User: The target is a PTS EIIA type-2 domain-containing protein from Bacteria candidate phyla, possibly a single domain of it.

Target sequence: MIENYLKGRFKNHLRSREKRQAVKELFETTDQPPPVLQRIYAREREFPTGIGCGVAIPRYLGKEVKEATLSLGLSRGGIEFGTLDRKPVKIIWLLIFPEHERKKYTEILVRLIRLANTEEFRSQVLNVASVEELVELIKDLDR

Starting binder: SNLEKRQAAKARKIVLKALKKTYKEVKPILPPKDAKLLTKKFKKAMRKAKKGKTAKEVKAALSDFMNNVAIFKFRASVLQ

Computed backbone of the complex, before any changes:
């Protein structure tokens, strides 16, 4: 399910140490139209996407998106997102969906929130060495 | 068309009611900064639902708001 999006879109070690740069680094794993990045930045200003427990889910749903992408980036040193729990973000998803797949977009978002609520996922994902290990972890924990 | 307008009006009635109910239920459980953000998102959703020309556009306003509510609820739960 979620795991099927991540081959080619997993950054096990984000190079960026700043929020906007990290989102751009993940955006570059996609073939999404360049203006979509600016829309993601605009949504981040309207509603900061750090959700707590070291997780952020920057996202965009729009008509100019032709193919859905989901990217995952890990920063073990953490990136400041200004979250209310004051924890740096180590796990960053980037969710970009076309408008006509709105139902699937919501389904994926709910699953990502559920994974963020799963302590085992948050701790173990930082120890994966490969996309194959990531896929197995997600399959075990995304029920 | 008249059919499209009637379908949008029916959806609008349902969506506006759901938006108001959810807003009233969720706002009190949020920290002050997130309550302000919820209100901003609520006002935007109300505007989109009122101006939507199709049932699909009207329902999308609710869907967008409910996605934001899910995140707000999770953020509140993390602070407890």
């Amino acid at each position: 399910m979620i795991e099927n999006y991540l081959k080619g879109r997993f950054k096990n070690h984000l190079r960026s140490r700043e929020k906007r740069q990290a989102v751009k680094e993940l955006f570059e794993t996609t073939d999404q139209p360049p203006p979509v990045l600016q829309r993601i930045y605009a949504r981040e200003r309207e509603f900061p996407t750090g959700i707590g427990c070291g997780v952020a889910i920057p996202r965009y749903l729009g008509k100019e998106v032709k193919e859905a992408t989901l990217s995952l980036g890990l920063s073990r040193g953490g990136i400041e997102f200004g979250t209310l729990d004051r924890k740096p973000v180590k796990i960053i998803w980037l969710l970009i969906f076309p408008e006509h797949e709105r139902k699937k977009y919501t389904e994926i978002l709910v699953r990502l929130i559920r994974l963020a609520n799963t302590e085992e996922f948050r701790s173990q994902v930082l120890n994966v060495a490969s996309v194959e290990e990531l896929v197995e972890l997600i399959k075990d924990l995304d029920r | 068309s008249n059919l499209e307008k009637r379908q949008a009006a029916k959806a609008r009635k349902i969506v506006l009611k759901a938006l108001k109910k959810t807003y009233k239920e969720v706002k009190p459980i949020l920290p002050p900064k997130d309550a302000k953000l919820l209100t901003k998102k609520f006002k935007k959703a109300m505007r989109k639902a009122k101006k939507g020309k199709t049932a699909k556009e009207v329902k999308a306003a609710l869907s967008d708001f409910m996605n934001n509510v899910a995140i707000f609820k999770f953020r509140a739960s993390v602070l407890q």

Expert: All structures and binding effects discussed here are computed predictions, with no experimental measurements behind them.

User: What does N67R+I71E+L79Y do to the binder's affinity?

Expert: It lowers predicted affinity sharply. In the starting design, our baseline, binder N67 hydrogen-bonds to target T106, I71 rests against target F47 and I51, and L79 lies on target L84 and D85. The variant has no reliable docked structure, so its contacts are unknown. Putting glutamate against a hydrophobic patch is a plausible cause, though the other changes may contribute.

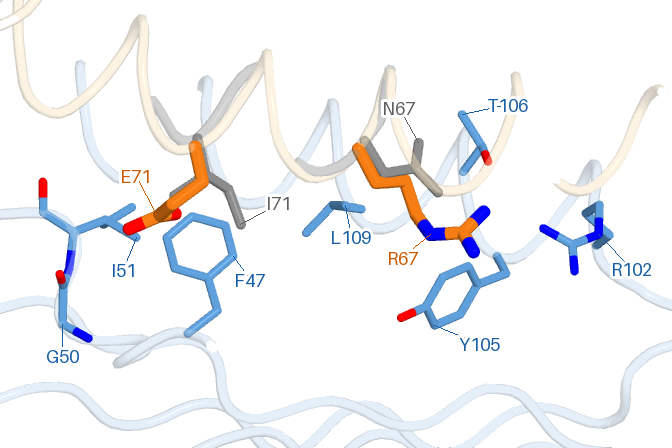
I71E and N67R near target F47, I51 and T106, overlaid on the earlier pose, with old side chains gray, new ones orange and target residues blue. Here and below, any dashes link polar atoms that lie close in one sampled model; some don't hold up in repeat predictions, and the text doesn't count them.

User: True or false: D64E+I71A+L79F and the baseline bind about equally.

Expert: False; the variant is predicted to bind far worse, and its placement is uncertain. Binder D64 forms a salt bridge with target R102, and glutamate keeps that charge, while phenylalanine keeps position 79 hydrophobic. I suspect I71A most, since alanine is probably too short to cover target F47 and I51.

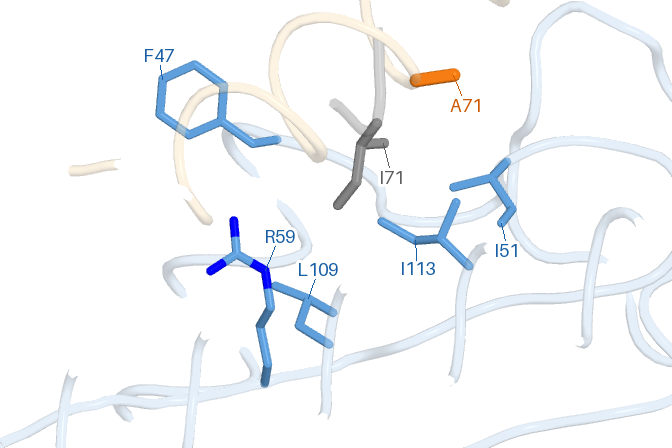
I71A with target F47, I51 and I113.

User: If we introduce N68K+A70K+F74M, should the binder improve?

Expert: No, expect a steep decline, with no dependable binding mode. Binder N68 hydrogen-bonds to target R59, which could repel a lysine. A70 only grazes target I113, while F74 spreads across target I51, I113, A116 and N117. The variant may both misplace positive charge and give up a useful aromatic surface.

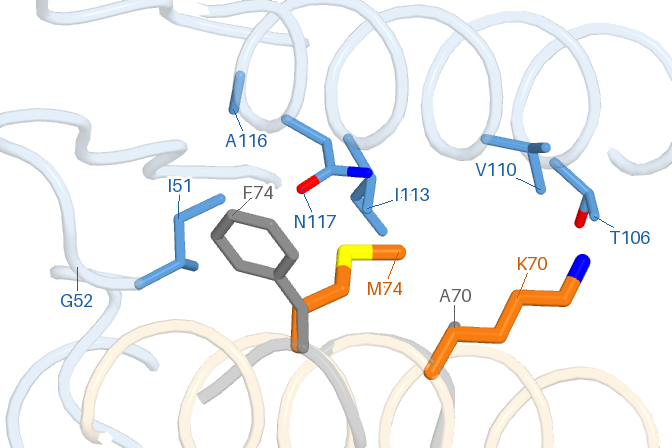
F74M and A70K overlaid on the earlier pose, near target I51, I113, A116 and N117.

User: Suppose we make A60V+S63T+I71S. What happens to binding?

Expert: Predicted binding drops heavily, and no convincing complex emerges. Binder A60 sits against target R102, and S63 just brushes R102 and T106; both become branched, which can be awkward in a helix. The likelier problem is that a small, polar serine cannot replace I71 on target F47 and I51.

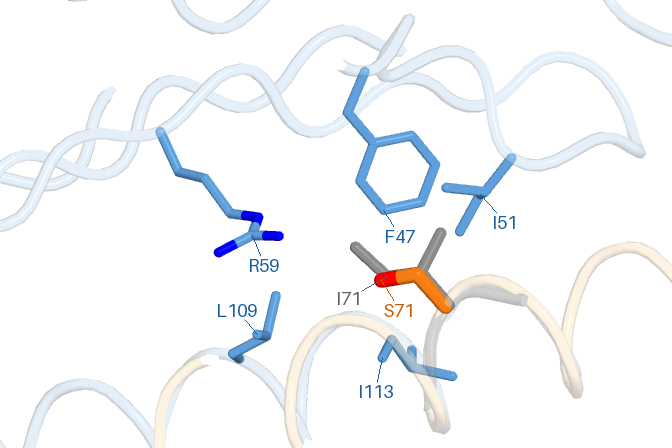
I71S overlaid on the earlier pose, near target F47 and I51.

User: How does P31V+K48N+F72L affect affinity?

Expert: It raises predicted affinity, and this variant becomes the baseline. Binder L72 meets target F47 as the phenylalanine did, so that contact apparently needs no aromatic partner. V31 has less hold on target L84 than proline had, and position 48 makes no lasting target contact either way. Binder S63 now settles against target R102, but the contacts don't reveal which change helps.

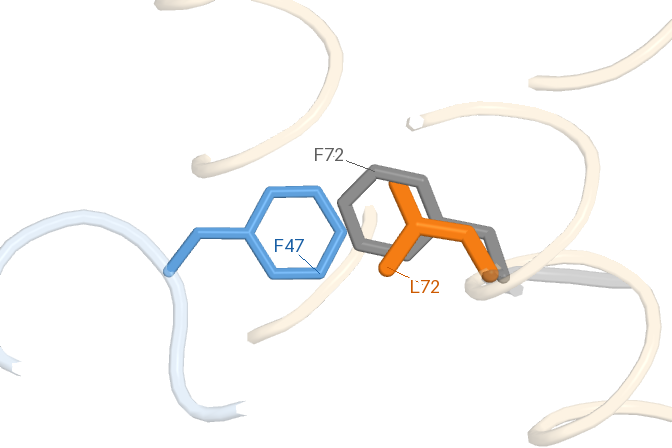
F72L beside target F47.

User: My claim is that V31P+N48E+L79Q binds about as well as the baseline. Is that true?

Expert: No, it is predicted to bind better, and all three changes carry forward. Restoring proline in the binder's loop restores the packing on target L84, which may explain the gain. Q79 lies against target L84 and D85 just as leucine did, suggesting this spot accepts a polar side chain. E48 stays clear of the target.

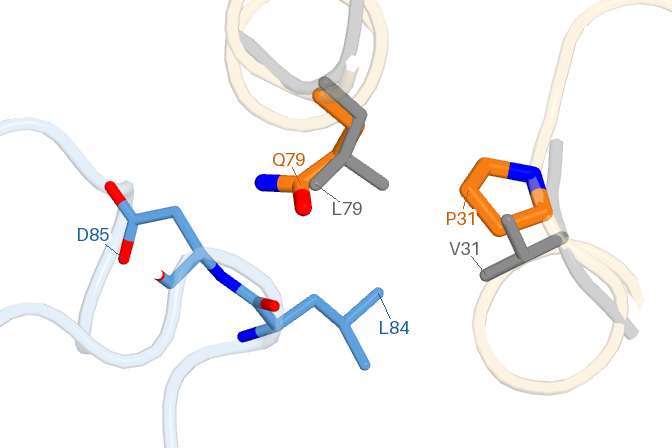
L79Q and V31P with target L84 and D85.

User: Should we expect an improvement from N67E+F74M+R75T?

Expert: No, expect much weaker binding, without a trustworthy pose. Binder R75 hydrogen-bonds to the backbone of target P48 and G50 and leans on I51, and threonine probably cannot reach that loop. The variant also alters the binder's hydrogen-bond partner for target T106 and removes the F74 ring, so the blame may be shared.

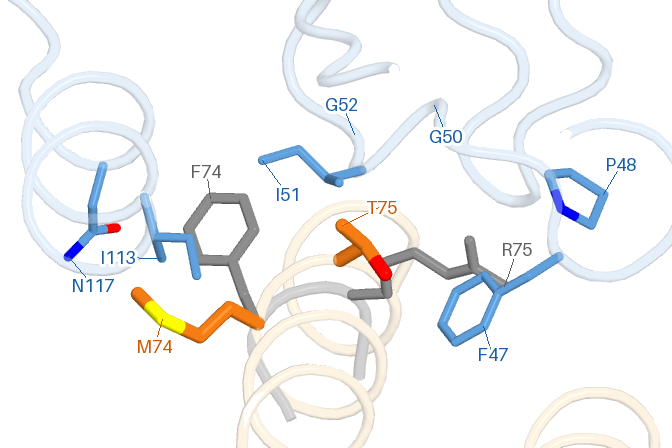
F74M and R75T overlaid on the earlier pose, near target P48, G50, I51 and I113.

User: Say we introduce L37K+K41R+R75E. Where does binding go?

Expert: Far down, according to the prediction, which cannot place the variant reliably. Binder L37 and K41 both touch target F47, and K41 pairs with target E46. Arginine preserves that charge, but L37K puts a charge beside the ring. Glutamate at 75 also cannot donate the hydrogen bonds that arginine offers the target backbone.

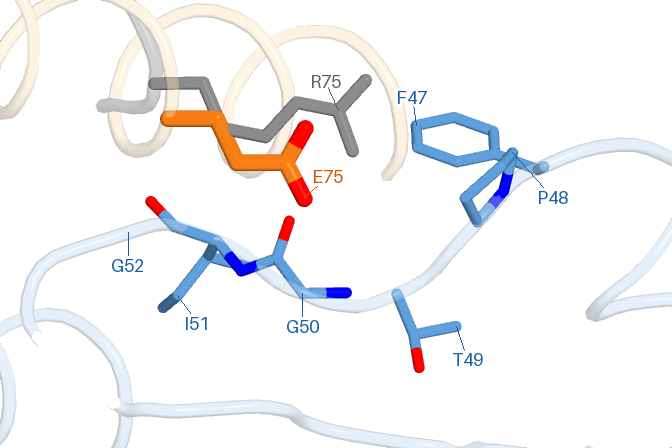
R75E overlaid on the earlier pose, near target P48, G50 and I51.

User: What does K10A+K41Q+Q79L do to affinity?

Expert: Predicted affinity rises, making this the new baseline. Binder K41 formed a salt bridge with target E46 but also sat near the like-charged R43. Neutral Q41 keeps the contact with target F47, while binder K44 takes over the bridge to E46 and S63 gains a hydrogen bond to target R102. Relief of repulsion is a reasonable explanation, though not an isolated one. L79 retains the contacts with target L84 and D85, and position 10 has no persistent target contact.

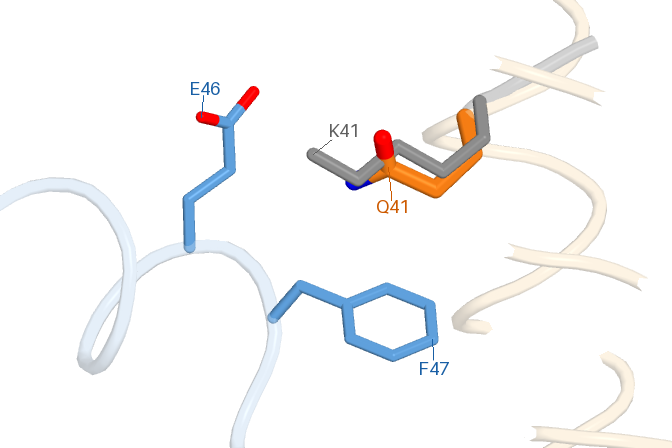
K41Q with target E46 and F47.

User: True or false: D34E+A70P+R75K leaves binding about the same.

Expert: False; computed binding is far weaker, and the pose is unresolved. Binder D34 and A70 only skim target L84 and I113, respectively, but proline at 70 probably distorts the main binding helix. Lysine at 75 keeps the charge while losing the guanidinium group that bonds to the target backbone. Either could be costly.

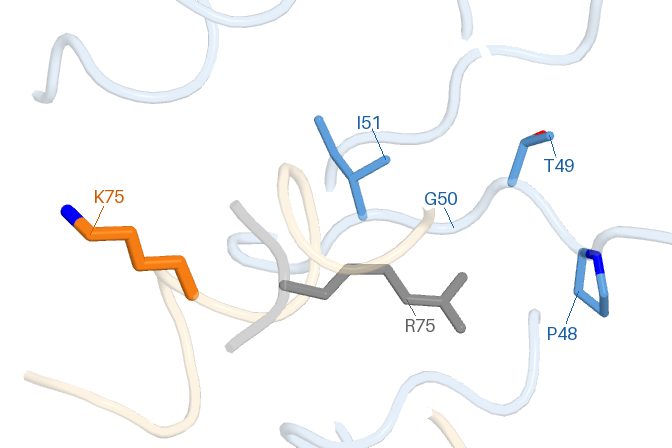
R75K overlaid on the earlier pose, near target P48, G50 and I51.

User: Would K33E+S63D+L79R improve the binder?

Expert: No, a decline is expected. Binder D63 still touches target R102 but loses serine's hydrogen bond and forms no salt bridge in return. R79 leaves target D85 and hardly reaches L84, and binder V78 loses D85 too. E33 lies on target L84 as lysine did. Opposite charges nearby seem a poor substitute for the existing fit.

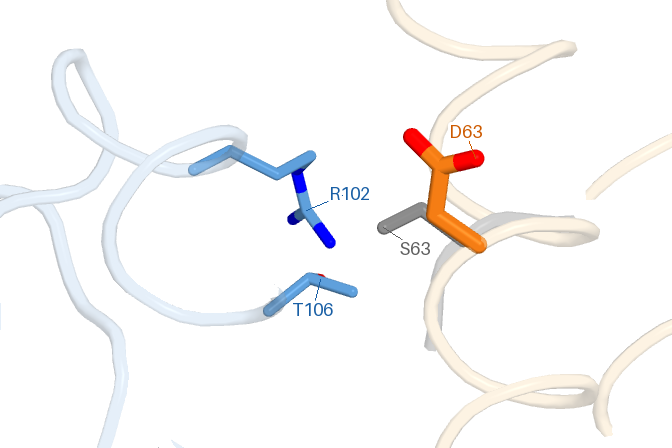
S63D with target R102 and T106.

User: What happens to binding if we make D34S+L37R+F74Q?

Expert: It decreases greatly in the prediction. Binder Q74 keeps target I51 and I113 and hydrogen-bonds to N117, but loses A116. R37 leaves target F47 for P48 and the backbone of E46, while S34, like the aspartate, only grazes target L84. Binder R75 loses its bond to target P48 and picks up L84, which binder P31 lets go. The new hydrogen bonds apparently cannot repay the lost hydrophobic packing.

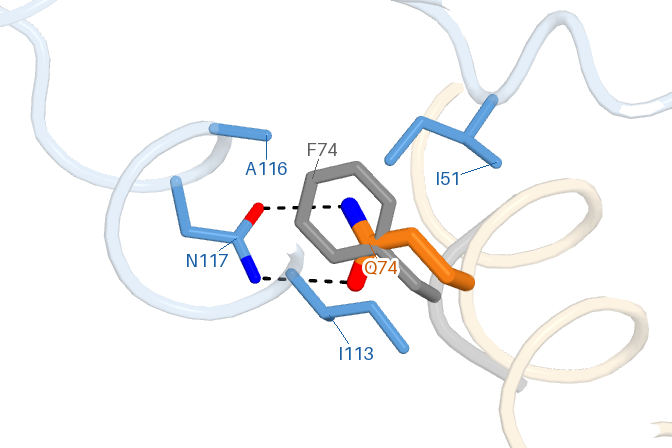
F74Q with target I51, I113, A116 and N117.

User: What is the effect of D34E+N68D+L72M on affinity?

Expert: Predicted affinity falls. Binder N68 hydrogen-bonds to target R43 and R59 in the baseline, and D68 turns those into salt bridges. M72 stays on target F47, and E34 moves onto target L84 as binder P31 loses it. The contacts don't clearly explain the decline, although stripping water from an aspartate beside F47 may cost more than the bridges return.

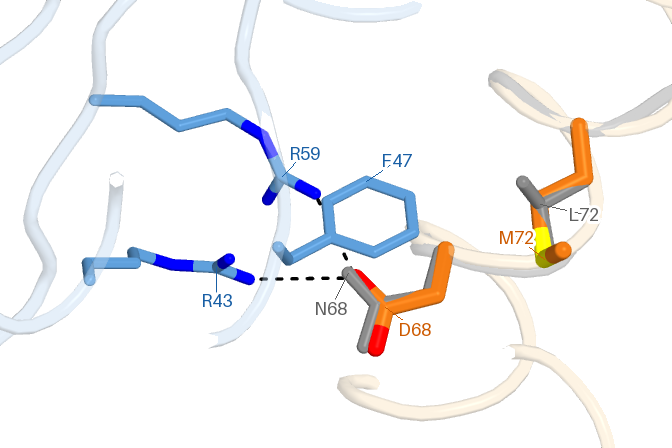
N68D and L72M with target R43, F47 and R59.

User: I claim A10K+Q41K+L72F and the baseline bind about equally. True or false?

Expert: False; these reversions are predicted to weaken binding. Binder K41 regains target E46 but again sits close to R43. Binder K44 loses its bridge to E46, and S63 its hydrogen bond to target R102, although V78 gains target G52. F72 still touches target F47, and K10 makes no stable contact. This supports Q41 and L72 together, without separating their effects.

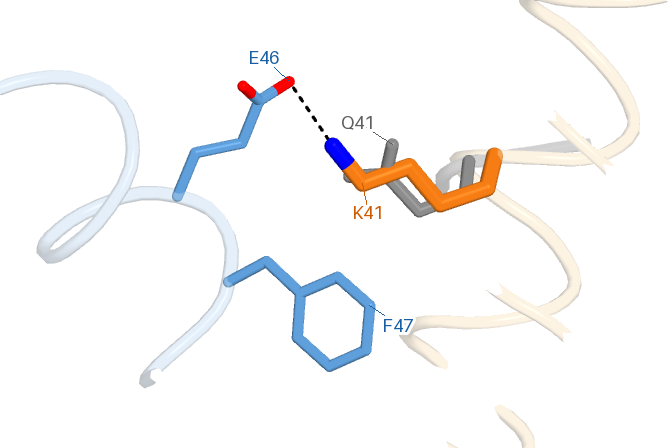
Q41K with target E46 and F47.

User: If we introduce D64E+N67V+L72I, should binding improve?

Expert: No, expect a large loss. Binder E64 bridges to target R43 as well as R102, and I72 keeps target F47. However, V67 touches target T106 and L109 without asparagine's hydrogen bond, and binder I71 shifts from target I51 toward L109. Binder P31 also loses target L84, and S63 its bond to target R102. The helix seems to sit less well despite the added salt bridge.

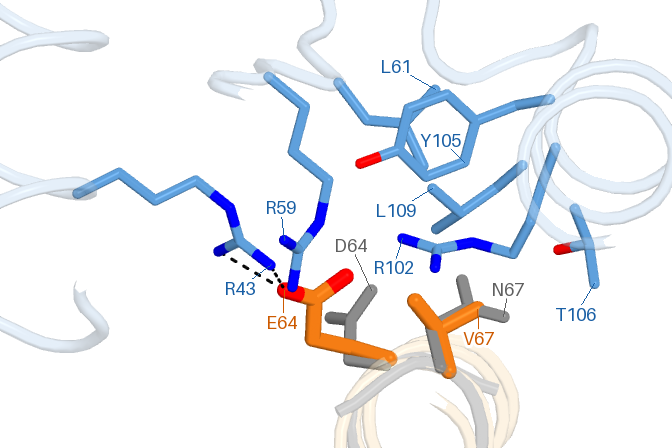
N67V and D64E with target R43, R102, T106 and L109.

User: Suppose we make N2L+N68D+L72M. What happens to binding?

Expert: It is predicted to decrease. Binder position 2 has no regular contact with the target before or after. D68 again pairs with target R43 and R59, and M72 stays on F47, but binder S63 loses target R102 entirely. Both variants containing N68D+L72M decline, which points to that pair without showing which member is responsible.

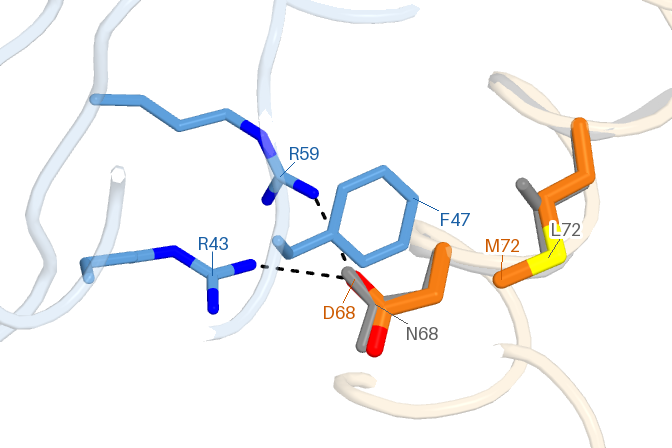
N68D and L72M beside target R43, F47 and R59.

User: What does K44N+N68S+I71H do to affinity?

Expert: It cuts predicted affinity severely and leaves no credible pose. Asparagine cannot form binder K44's salt bridge with target E46, and serine at 68 may be too short for target R43 and R59. Histidine puts a polar ring where binder I71 meets target F47, I51 and I113. All three are plausible losses.

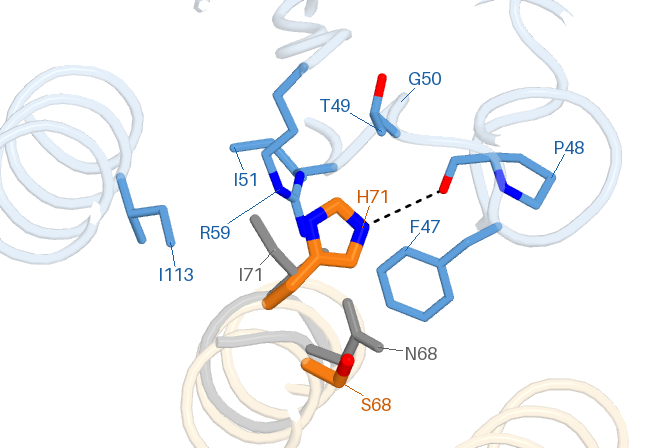
I71H and N68S with target F47, I51, R59 and I113.

User: Which design comes out best, and what does this target want?

Expert: The best is the current baseline, carrying K10A+K41Q+K48E+F72L relative to the start. It is predicted to bind far better, with a confidently modelled interface.

Final binder: SNLEKRQAAAARKIVLKALKKTYKEVKPILPPKDAKLLTKQFKKAMREAKKGKTAKEVKAALSDFMNNVAILKFRASVLQ

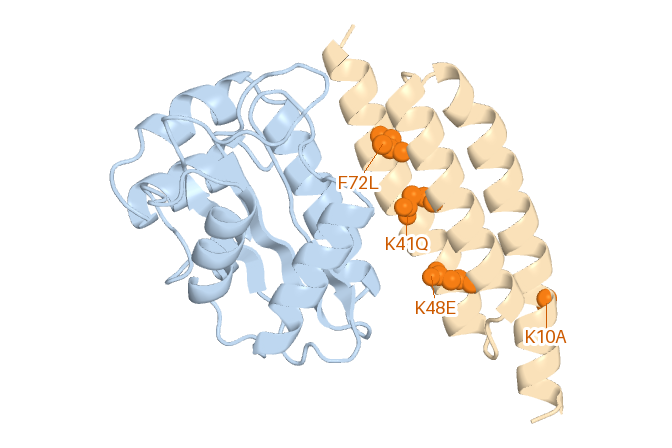
The final complex, with the target pale blue, the binder pale orange and side chains that differ from the start as orange spheres.

The predictions favor a hydrophobic core on the binder's third helix: I71 against target F47, I51 and I113, and aromatic F74 across target I51, I113, A116 and N117. Binder R75 secures the backbone of target P48 and G50. Every variant replacing one of these three fares far worse, though always alongside other changes. Binder L37 and L72 add cover for target F47.

Around that core, they favor neutral hydrogen-bonding groups on the binder: S63 for target R102, N67 for T106, and N68 for R43 and R59. Binder D64 and K44 supply salt bridges to target R102 and E46, with neutral Q41 alongside. Binder P31, K33, V78 and L79 cover the edge around target C53, L84 and D85, where glutamine at 79 also appears acceptable.

They argue against small or polar replacements in the core, proline within the binding helix, positive charge near target R43, and trading a well-fitted neutral residue for a charged one merely because an opposite charge lies nearby.